Q: What is the target?

A: It is a DUF2087 domain-containing protein from Pseudonocardiaceae, and the binder is an antibody Fv.

Q: The target sequence is: MLPEYDKVVRTFIQDGHLVRFPARRGRRRLLLELIASSFEPGRRFPEREVNVVLRAWCAGGQADYVTLRRYLVDEGLLSREHGEYWRTGGWVPVTP

The starting heavy and light chains are: VH: EVQLVQSGAEVKKPGSSVKVSCKASGGFSVFSVISWVRQAPGQGLEWMGGITPVLRKANYAQKFQGRVTITADESTSTAYMELSSLRSEDTAVYYCARLDLMYGYALDSWGQGTLVTVSS VL: NFMLTQPHSVSESPGKTVTISCTRSSGDIESSFVYWYQQRPGSAPTTVIYRNDQLASGVPDRFSGSIDSSSNSASLTISGLKTEDEADYYCQSSEIFNQSLVFGGGTKLTVL

Here is the predicted structure of the unmutated complex.
Amino acid sequence: MLPEYDKVVRTFIQDGHLVRFPARRGRRRLLLELIASSFEPGRRFPEREVNVVLRAWCAGGQADYVTLRRYLVDEGLLSREHGEYWRTGGWVPVTP
Amino acid sequence: EVQLVQSGAEVKKPGSSVKVSCKASGGFSVFSVISWVRQAPGQGLEWMGGITPVLRKANYAQKFQGRVTITADESTSTAYMELSSLRSEDTAVYYCARLDLMYGYALDSWGQGTLVTVSS
Amino acid sequence: NFMLTQPHSVSESPGKTVTISCTRSSGDIESSFVYWYQQRPGSAPTTVIYRNDQLASGVPDRFSGSIDSSSNSASLTISGLKTEDEADYYCQSSEIFNQSLVFGGGTKLTVL
């Protein structure tokens, strides 16, 4: 897992920014899980704050971060209700 | 389990730079964040900045922007903090600490600290 | 950006209860989680409370954390005080925009 994850990350993230989306859903899922880790489980985020985080990951215009947000919801990593978002997938932190 | 081992104490003159290392015994994952926190004598903890080593994504506290550089070398599992243009008020213990997003959003492992003394 | 304000010191007798406050200067305390650290003299800090109110592994259950939205603050409560609890305590939260960590100024707990 780590070598495949590492290779995918190095291909699609440059200097902390997502440069493009992987075409294959499996590779894309790995990157989406990393990006979802920006959102601490157990808190609710207004869409405006979600967009700030996602723009920081994307190198370009609003359409790119909107696509990223849609992927996060479609993959079940974030859920939304009435303009509020929260973590529902990916790694859930446990107390050390 | 991760242990963070820092480089030894340093005595520096004003105007010079210091580079402190922090080696992580368990290595880095894509979820590892190494933060740098300093503590001047008798003072509290002050966050300086951090890095996600696998991504080479660093961020800095506004107070230190322009004076601090945080880097990492994955092959040696080591993070570095370099502080330039040292002044006497930079005398402090400098800690590295790990935040691993797979295990929580707290600094859950701390290095032993590195005393940097800046004296004229 | 915001600040977290703690009392400089608190003291209490063994067996009693102490509460250390952590007040957020701007924005809601509920905007991000609060973490608590214990630092004994000569040692690096260790985590005692995760995410407002969750005990770290190995921490006695006489430690507890809480949030109060009306005072915009977090609290660390230690009941059944023991002399080994004498330490400095720091709260910490984060700014969402910069993913920056913010520490409180620290509280020296003295057990008389």

Where does the antibody sit?

A: It covers helical residues including V9, L34, S37 and W57, the loop from F39 to F45, and the tail from W91 to P96. Numbering is sequential along each chain. All structures and changes in binding here come from computation, not measurement.

Q: What does light-chain Y50→R do?

A: The predicted effect is neutral. This framework tyrosine rests on target P96, while arginine finds no lasting partner. The pose shifts: heavy-chain F31 reaches target Y5, heavy-chain R56 forms a salt bridge with target D15, and light-chain F97 leaves target V52. Gains may offset losses, and the start remains the best design so far.

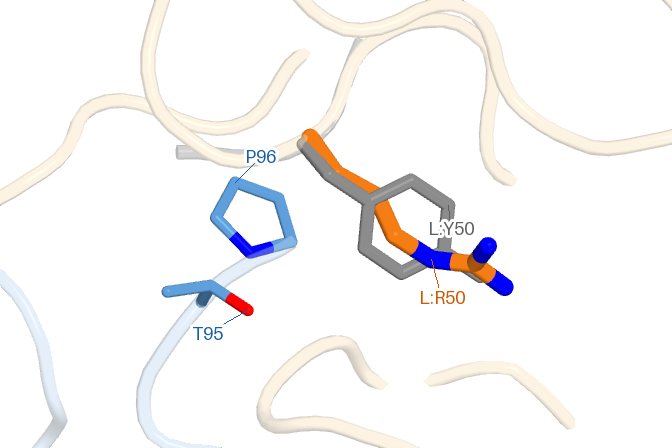
Light-chain Y50→R near target T95 and P96, with the old side chain gray, the new one orange and target residues blue. Each close-up shows one of several predicted models, with close polar atoms joined by dashes; only those that persist from model to model count as bonds in the text.

Q: How about heavy-chain M102→R/Y105→R?

A: This candidate is predicted to be neutral and is not kept. In CDR-H3, R102 lies against target W91 as methionine did. R105 retains tyrosine's contact with target E40 and its hydrogen bond to the S37 backbone, adding one to the S38 backbone but giving up P41 and P93. Heavy-chain L101 also loses target S37, and light-chain F33 loses target R43.

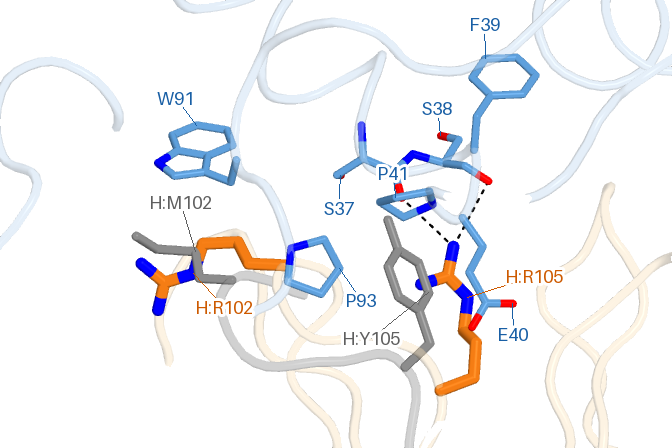
Heavy-chain M102→R/Y105→R with target S37 through P41, W91 and P93.

Q: And light-chain L55→N?

A: Predicted binding is essentially unchanged, so leucine stays. Neither side chain at this CDR-L2 position steadily touches the target, and a new hydrogen bond from light-chain Q54 to target T95 brings no evident benefit.

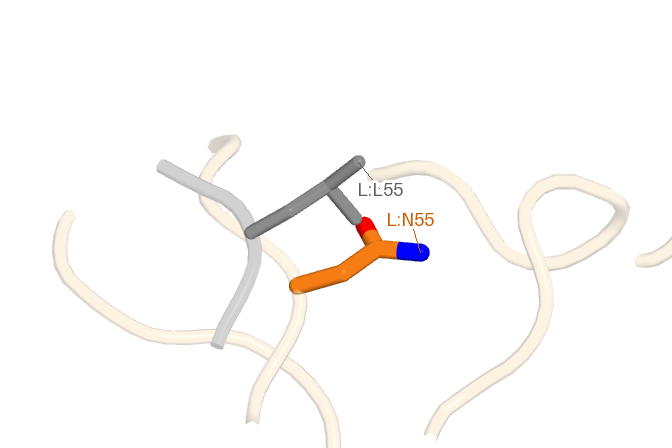
Light-chain L55→N, with no target residue near enough to draw.

Q: What happens with light-chain Y35→F?

A: The predicted effect is negative. This CDR-L1 tyrosine hydrogen-bonds to target E40, and with phenylalanine the antibody cannot be placed reliably. Since only the hydroxyl is removed, that bond probably matters.

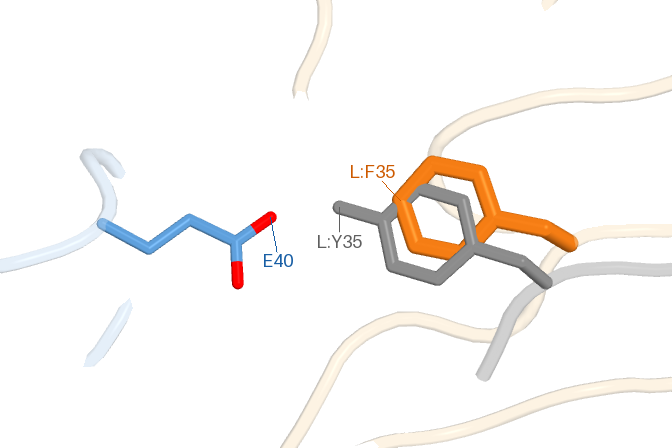
Light-chain Y35→F beside target E40.

Q: What about light-chain S31→D?

A: It comes out neutral in the prediction and is set aside. The CDR-L1 serine only grazes target R43, whereas the aspartate variant makes a backbone hydrogen bond with it. The charges are complementary, but no salt bridge appears.

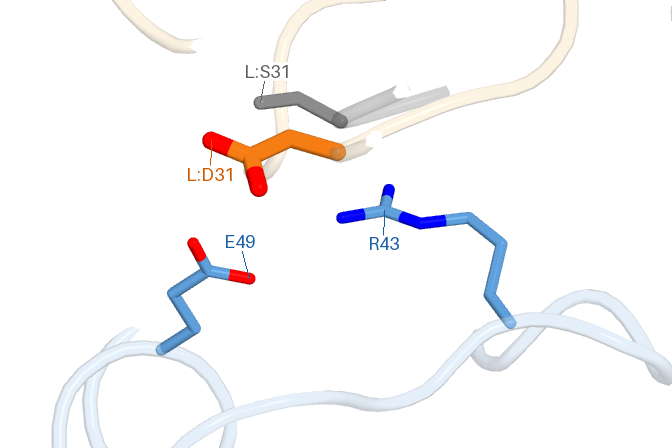
Light-chain S31→D near target R43 and E49.

Q: How does heavy-chain G104→F/light-chain R51→H fare?

A: Together they have a negative predicted effect. Heavy-chain G104 brushes target P93 and V94, and light-chain R51 brushes target E40, P41 and P93. The candidate has no dependable pose. A ring replacing glycine could crowd the interface, but either mutation may be responsible.

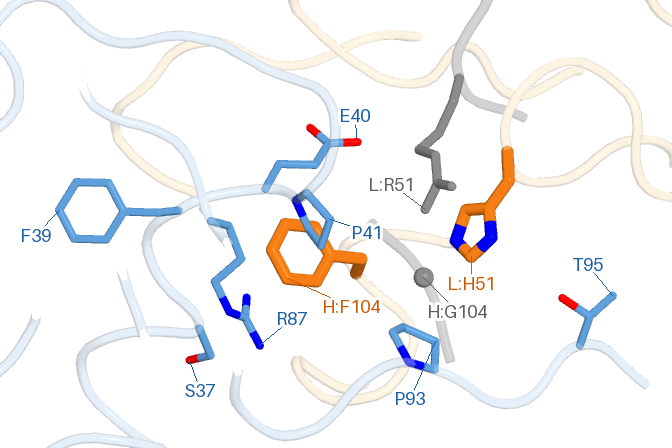
Heavy-chain G104→F/light-chain R51→H among target residues including E40, P41 and P93.

Q: And heavy-chain Y105→K?

A: Its predicted effect is negative. Tyrosine hydrogen-bonds to the target's S37 backbone while lying against E40, P41 and P93. With lysine, the binding arrangement is uncertain. A flexible chain ending in an amine may be a poor substitute for a flat, hydrogen-bonding group.

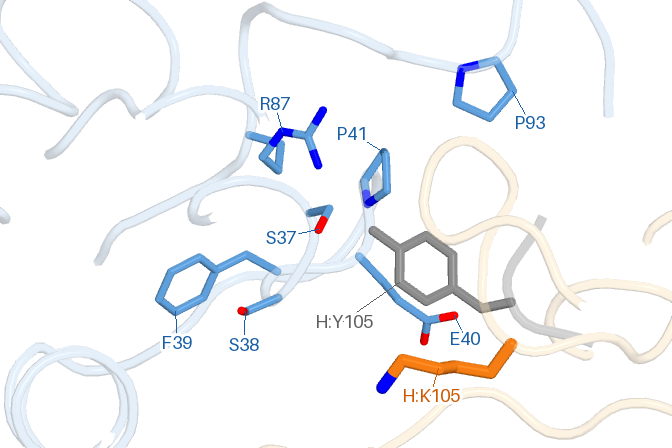
Heavy-chain Y105→K with target S37 through P41, R87 and P93.

Q: What comes of heavy-chain Y105→H/light-chain F33→D?

A: The prediction is negative, with no trustworthy pose. Histidine may be too short to reach the target's S37 backbone. Aspartate removes the CDR-L1 ring that covers target E40, G42 and R43, and could repel E40. The pair does not separate these explanations.

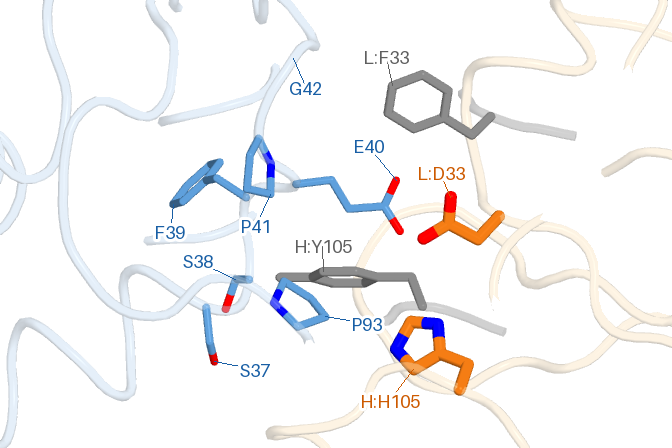
Heavy-chain Y105→H/light-chain F33→D with target S37 through G42 and P93.

Q: How about heavy-chain L55→F/light-chain E30→W?

A: The computed effect is neutral, and neither is kept. In CDR-H2, phenylalanine holds leucine's contacts with target V9 and I13 and trades W57 for L34, suggesting an accommodating hydrophobic patch. Light-chain position 30 has no stable contact either way. Heavy-chain F31 gains target M1 and heavy-chain R56 pairs with target D15, while heavy-chain V30 leaves target L34 and heavy-chain E74 escapes the like charge of target D6.

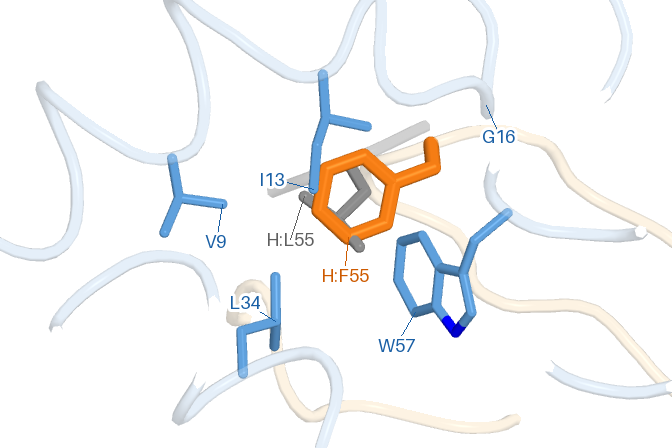
Heavy-chain L55→F with target V9, I13, G16, L34 and W57.

Q: What does light-chain Y35→L do?

A: It has a negative predicted effect. Leucine cannot supply tyrosine's hydrogen bond to target E40, which may be why no convincing complex emerges.

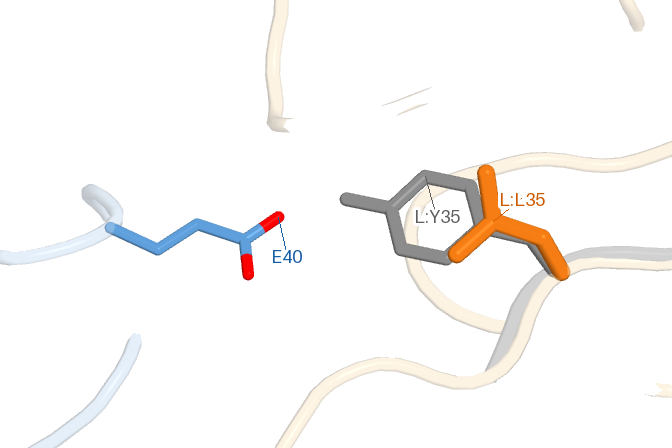
Light-chain Y35→L near target E40, with the variant laid onto the earlier design's pose.

Q: And heavy-chain F31→N/light-chain E30→Y?

A: The effect is predicted to be negative, and the pose is unresolved. Heavy-chain F31, in CDR-H1, sits against target L34 and S37, whereas light-chain E30 has no regular partner. Replacing the ring with a small polar amide is the likelier cause, though neither mutation is isolated.

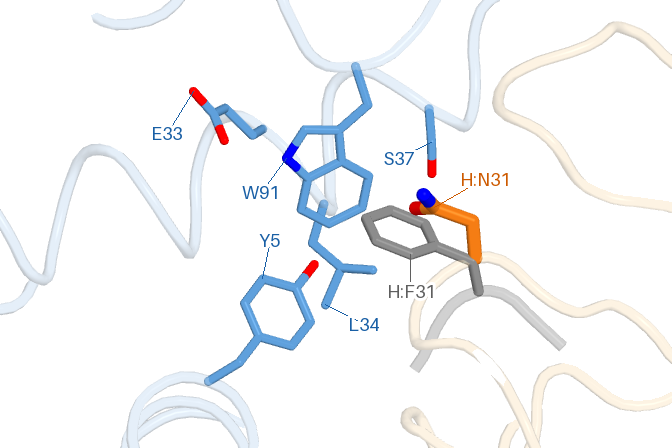
Heavy-chain F31→N with target Y5, E33, L34, S37 and W91.

Q: What about heavy-chain Y105→N?

A: Here the predicted effect is negative, without a reliable placement. Asparagine can donate hydrogen bonds, but probably lacks tyrosine's reach to the target's S37 backbone and its broad face for P41 and P93. The start is still the best design so far.

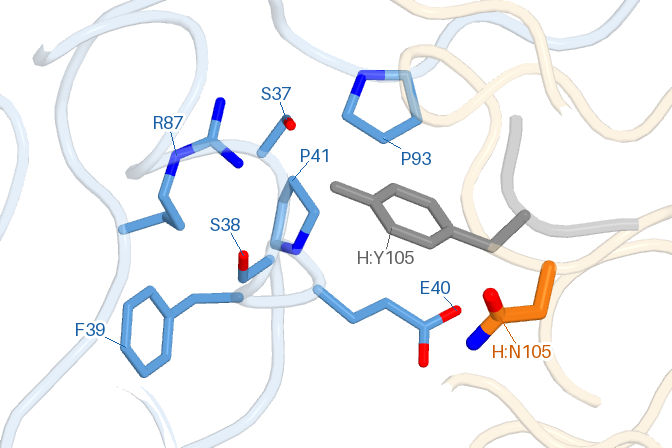
Heavy-chain Y105→N with target S37 through P41, R87 and P93.

Q: How does heavy-chain L101→R fare?

A: The predicted effect is strongly positive, making this the best design so far. Both leucine and arginine at this CDR-H3 position lie against target S37, so the contacts do not explain the gain. Possibly this polar spot suits a hydrophobic side chain poorly.

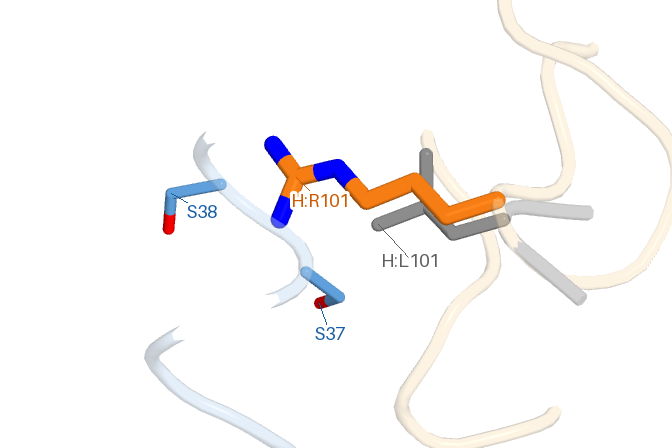
Heavy-chain L101→R beside target S37 and S38.

Q: From that design, what does heavy-chain R101→M do?

A: Its predicted effect is probably negative, so arginine stays. Methionine still touches target S37, and light-chain R51 gains a hydrogen bond to the target's P41 backbone. The result tentatively fits a cost for hydrophobic side chains here.

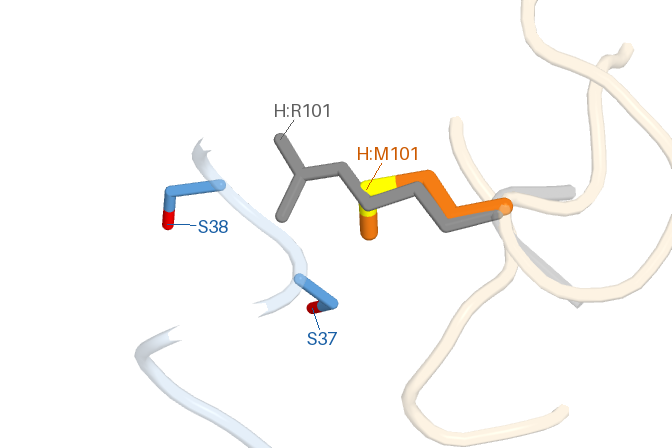
Heavy-chain R101→M beside target S37 and S38.

Q: And light-chain Y35→V?

A: A large negative effect is predicted, and no credible pose remains. Valine lacks both the ring and the hydroxyl that bonds to target E40. Like phenylalanine and leucine, it points to a need for that bond.

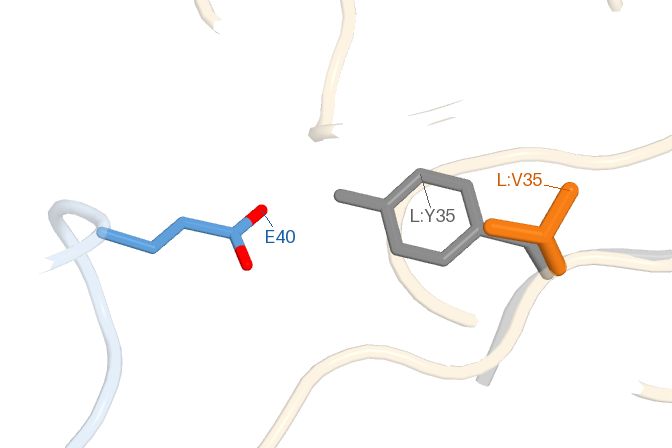
Light-chain Y35→V near target E40, with the variant laid onto the earlier design's pose.

Q: What happens with heavy-chain R101→G?

A: The predicted effect is neutral, and arginine is retained. Contact with target S37 gives way to a backbone hydrogen bond with target R87, and light-chain R51 bonds to the target's P41 backbone. Since glycine does about as well, arginine's advantage may owe more to removing leucine than to adding charge.

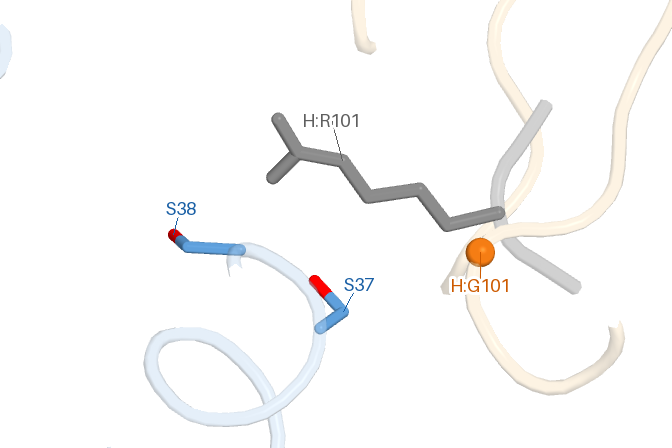
Heavy-chain R101→G beside target S37 and S38.

Q: How about light-chain F97→S?

A: The prediction is positive, and this mutation joins heavy-chain R101 in the best design so far. The CDR-L3 phenylalanine leans on target V52, while serine makes no consistent contact. Light-chain R51 gains its bond to the target's P41 backbone, but that also appears in candidates that do not improve. The contacts leave the gain unexplained.

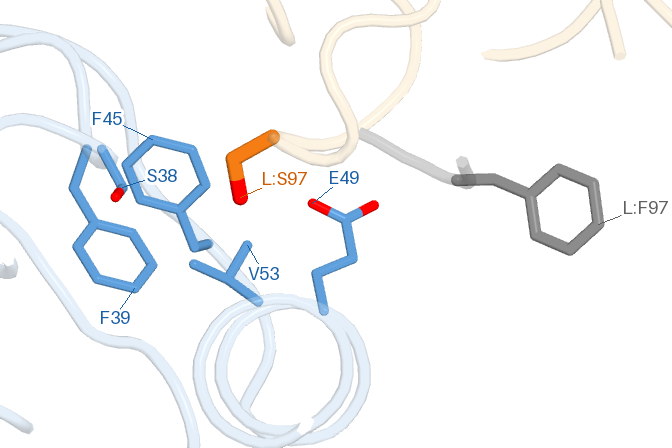
Light-chain F97→S with target S38, F39, F45, E49 and V53, the old binder laid onto the new pose.

Q: What comes of heavy-chain V30→A/light-chain S32→V?

A: The pair has a positive predicted effect, and both are kept. Alanine in CDR-H1 preserves the contact with target L34, and valine in CDR-L1 preserves that with target R43. Heavy-chain M102 gains target L2, although light-chain E95 approaches the like-charged target E49 and light-chain R51 loses a salt bridge with target E40. A better fit may outweigh those costs, but neither mutation can be credited alone.

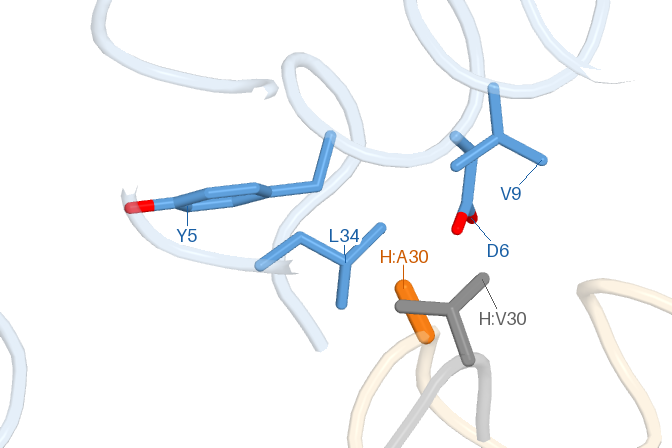
Heavy-chain V30→A with target Y5, D6, V9 and L34.

Q: Which design is best overall?

A: It carries heavy-chain V30→A/L101→R and light-chain S32→V/F97→S. Its predicted binding is far better than the start's, and its interface is modelled with confidence.

Its sequences are: VH: EVQLVQSGAEVKKPGSSVKVSCKASGGFSAFSVISWVRQAPGQGLEWMGGITPVLRKANYAQKFQGRVTITADESTSTAYMELSSLRSEDTAVYYCARLDRMYGYALDSWGQGTLVTVSS VL: NFMLTQPHSVSESPGKTVTISCTRSSGDIESVFVYWYQQRPGSAPTTVIYRNDQLASGVPDRFSGSIDSSSNSASLTISGLKTEDEADYYCQSSEISNQSLVFGGGTKLTVL

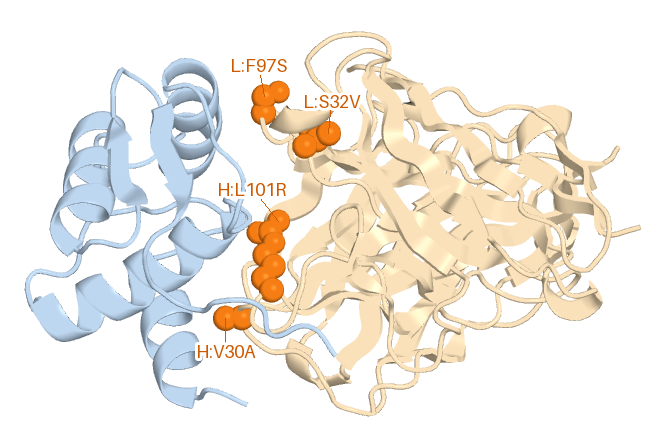
The whole final complex, with the target pale blue, the binder pale orange and side chains that differ from the start as orange spheres.

Q: What does this target want from a binder?

A: The predictions favor aromatic and hydrogen-bonding groups around target S37 to R43: light-chain Y35 offering its hydroxyl to target E40, light-chain F33 covering the loop, and heavy-chain Y105 bonding to the target's S37 backbone. Hydrophobic heavy-chain residues extend the interface, with F31 on target L34, M102 on target W91, and L55 on target V9, I13 and W57.

They also favor arginine or glycine at heavy-chain 101 over leucine and probably methionine, serine over phenylalanine at light-chain 97, and heavy-chain A30 together with light-chain V32.

They disfavor nonpolar replacements for light-chain Y35, and lysine or asparagine at heavy-chain 105, although arginine is tolerated there alongside heavy-chain R102. Small polar residues at heavy-chain 31 or light-chain 33, and bulk at heavy-chain 104, also look risky, though that evidence comes only from paired mutations.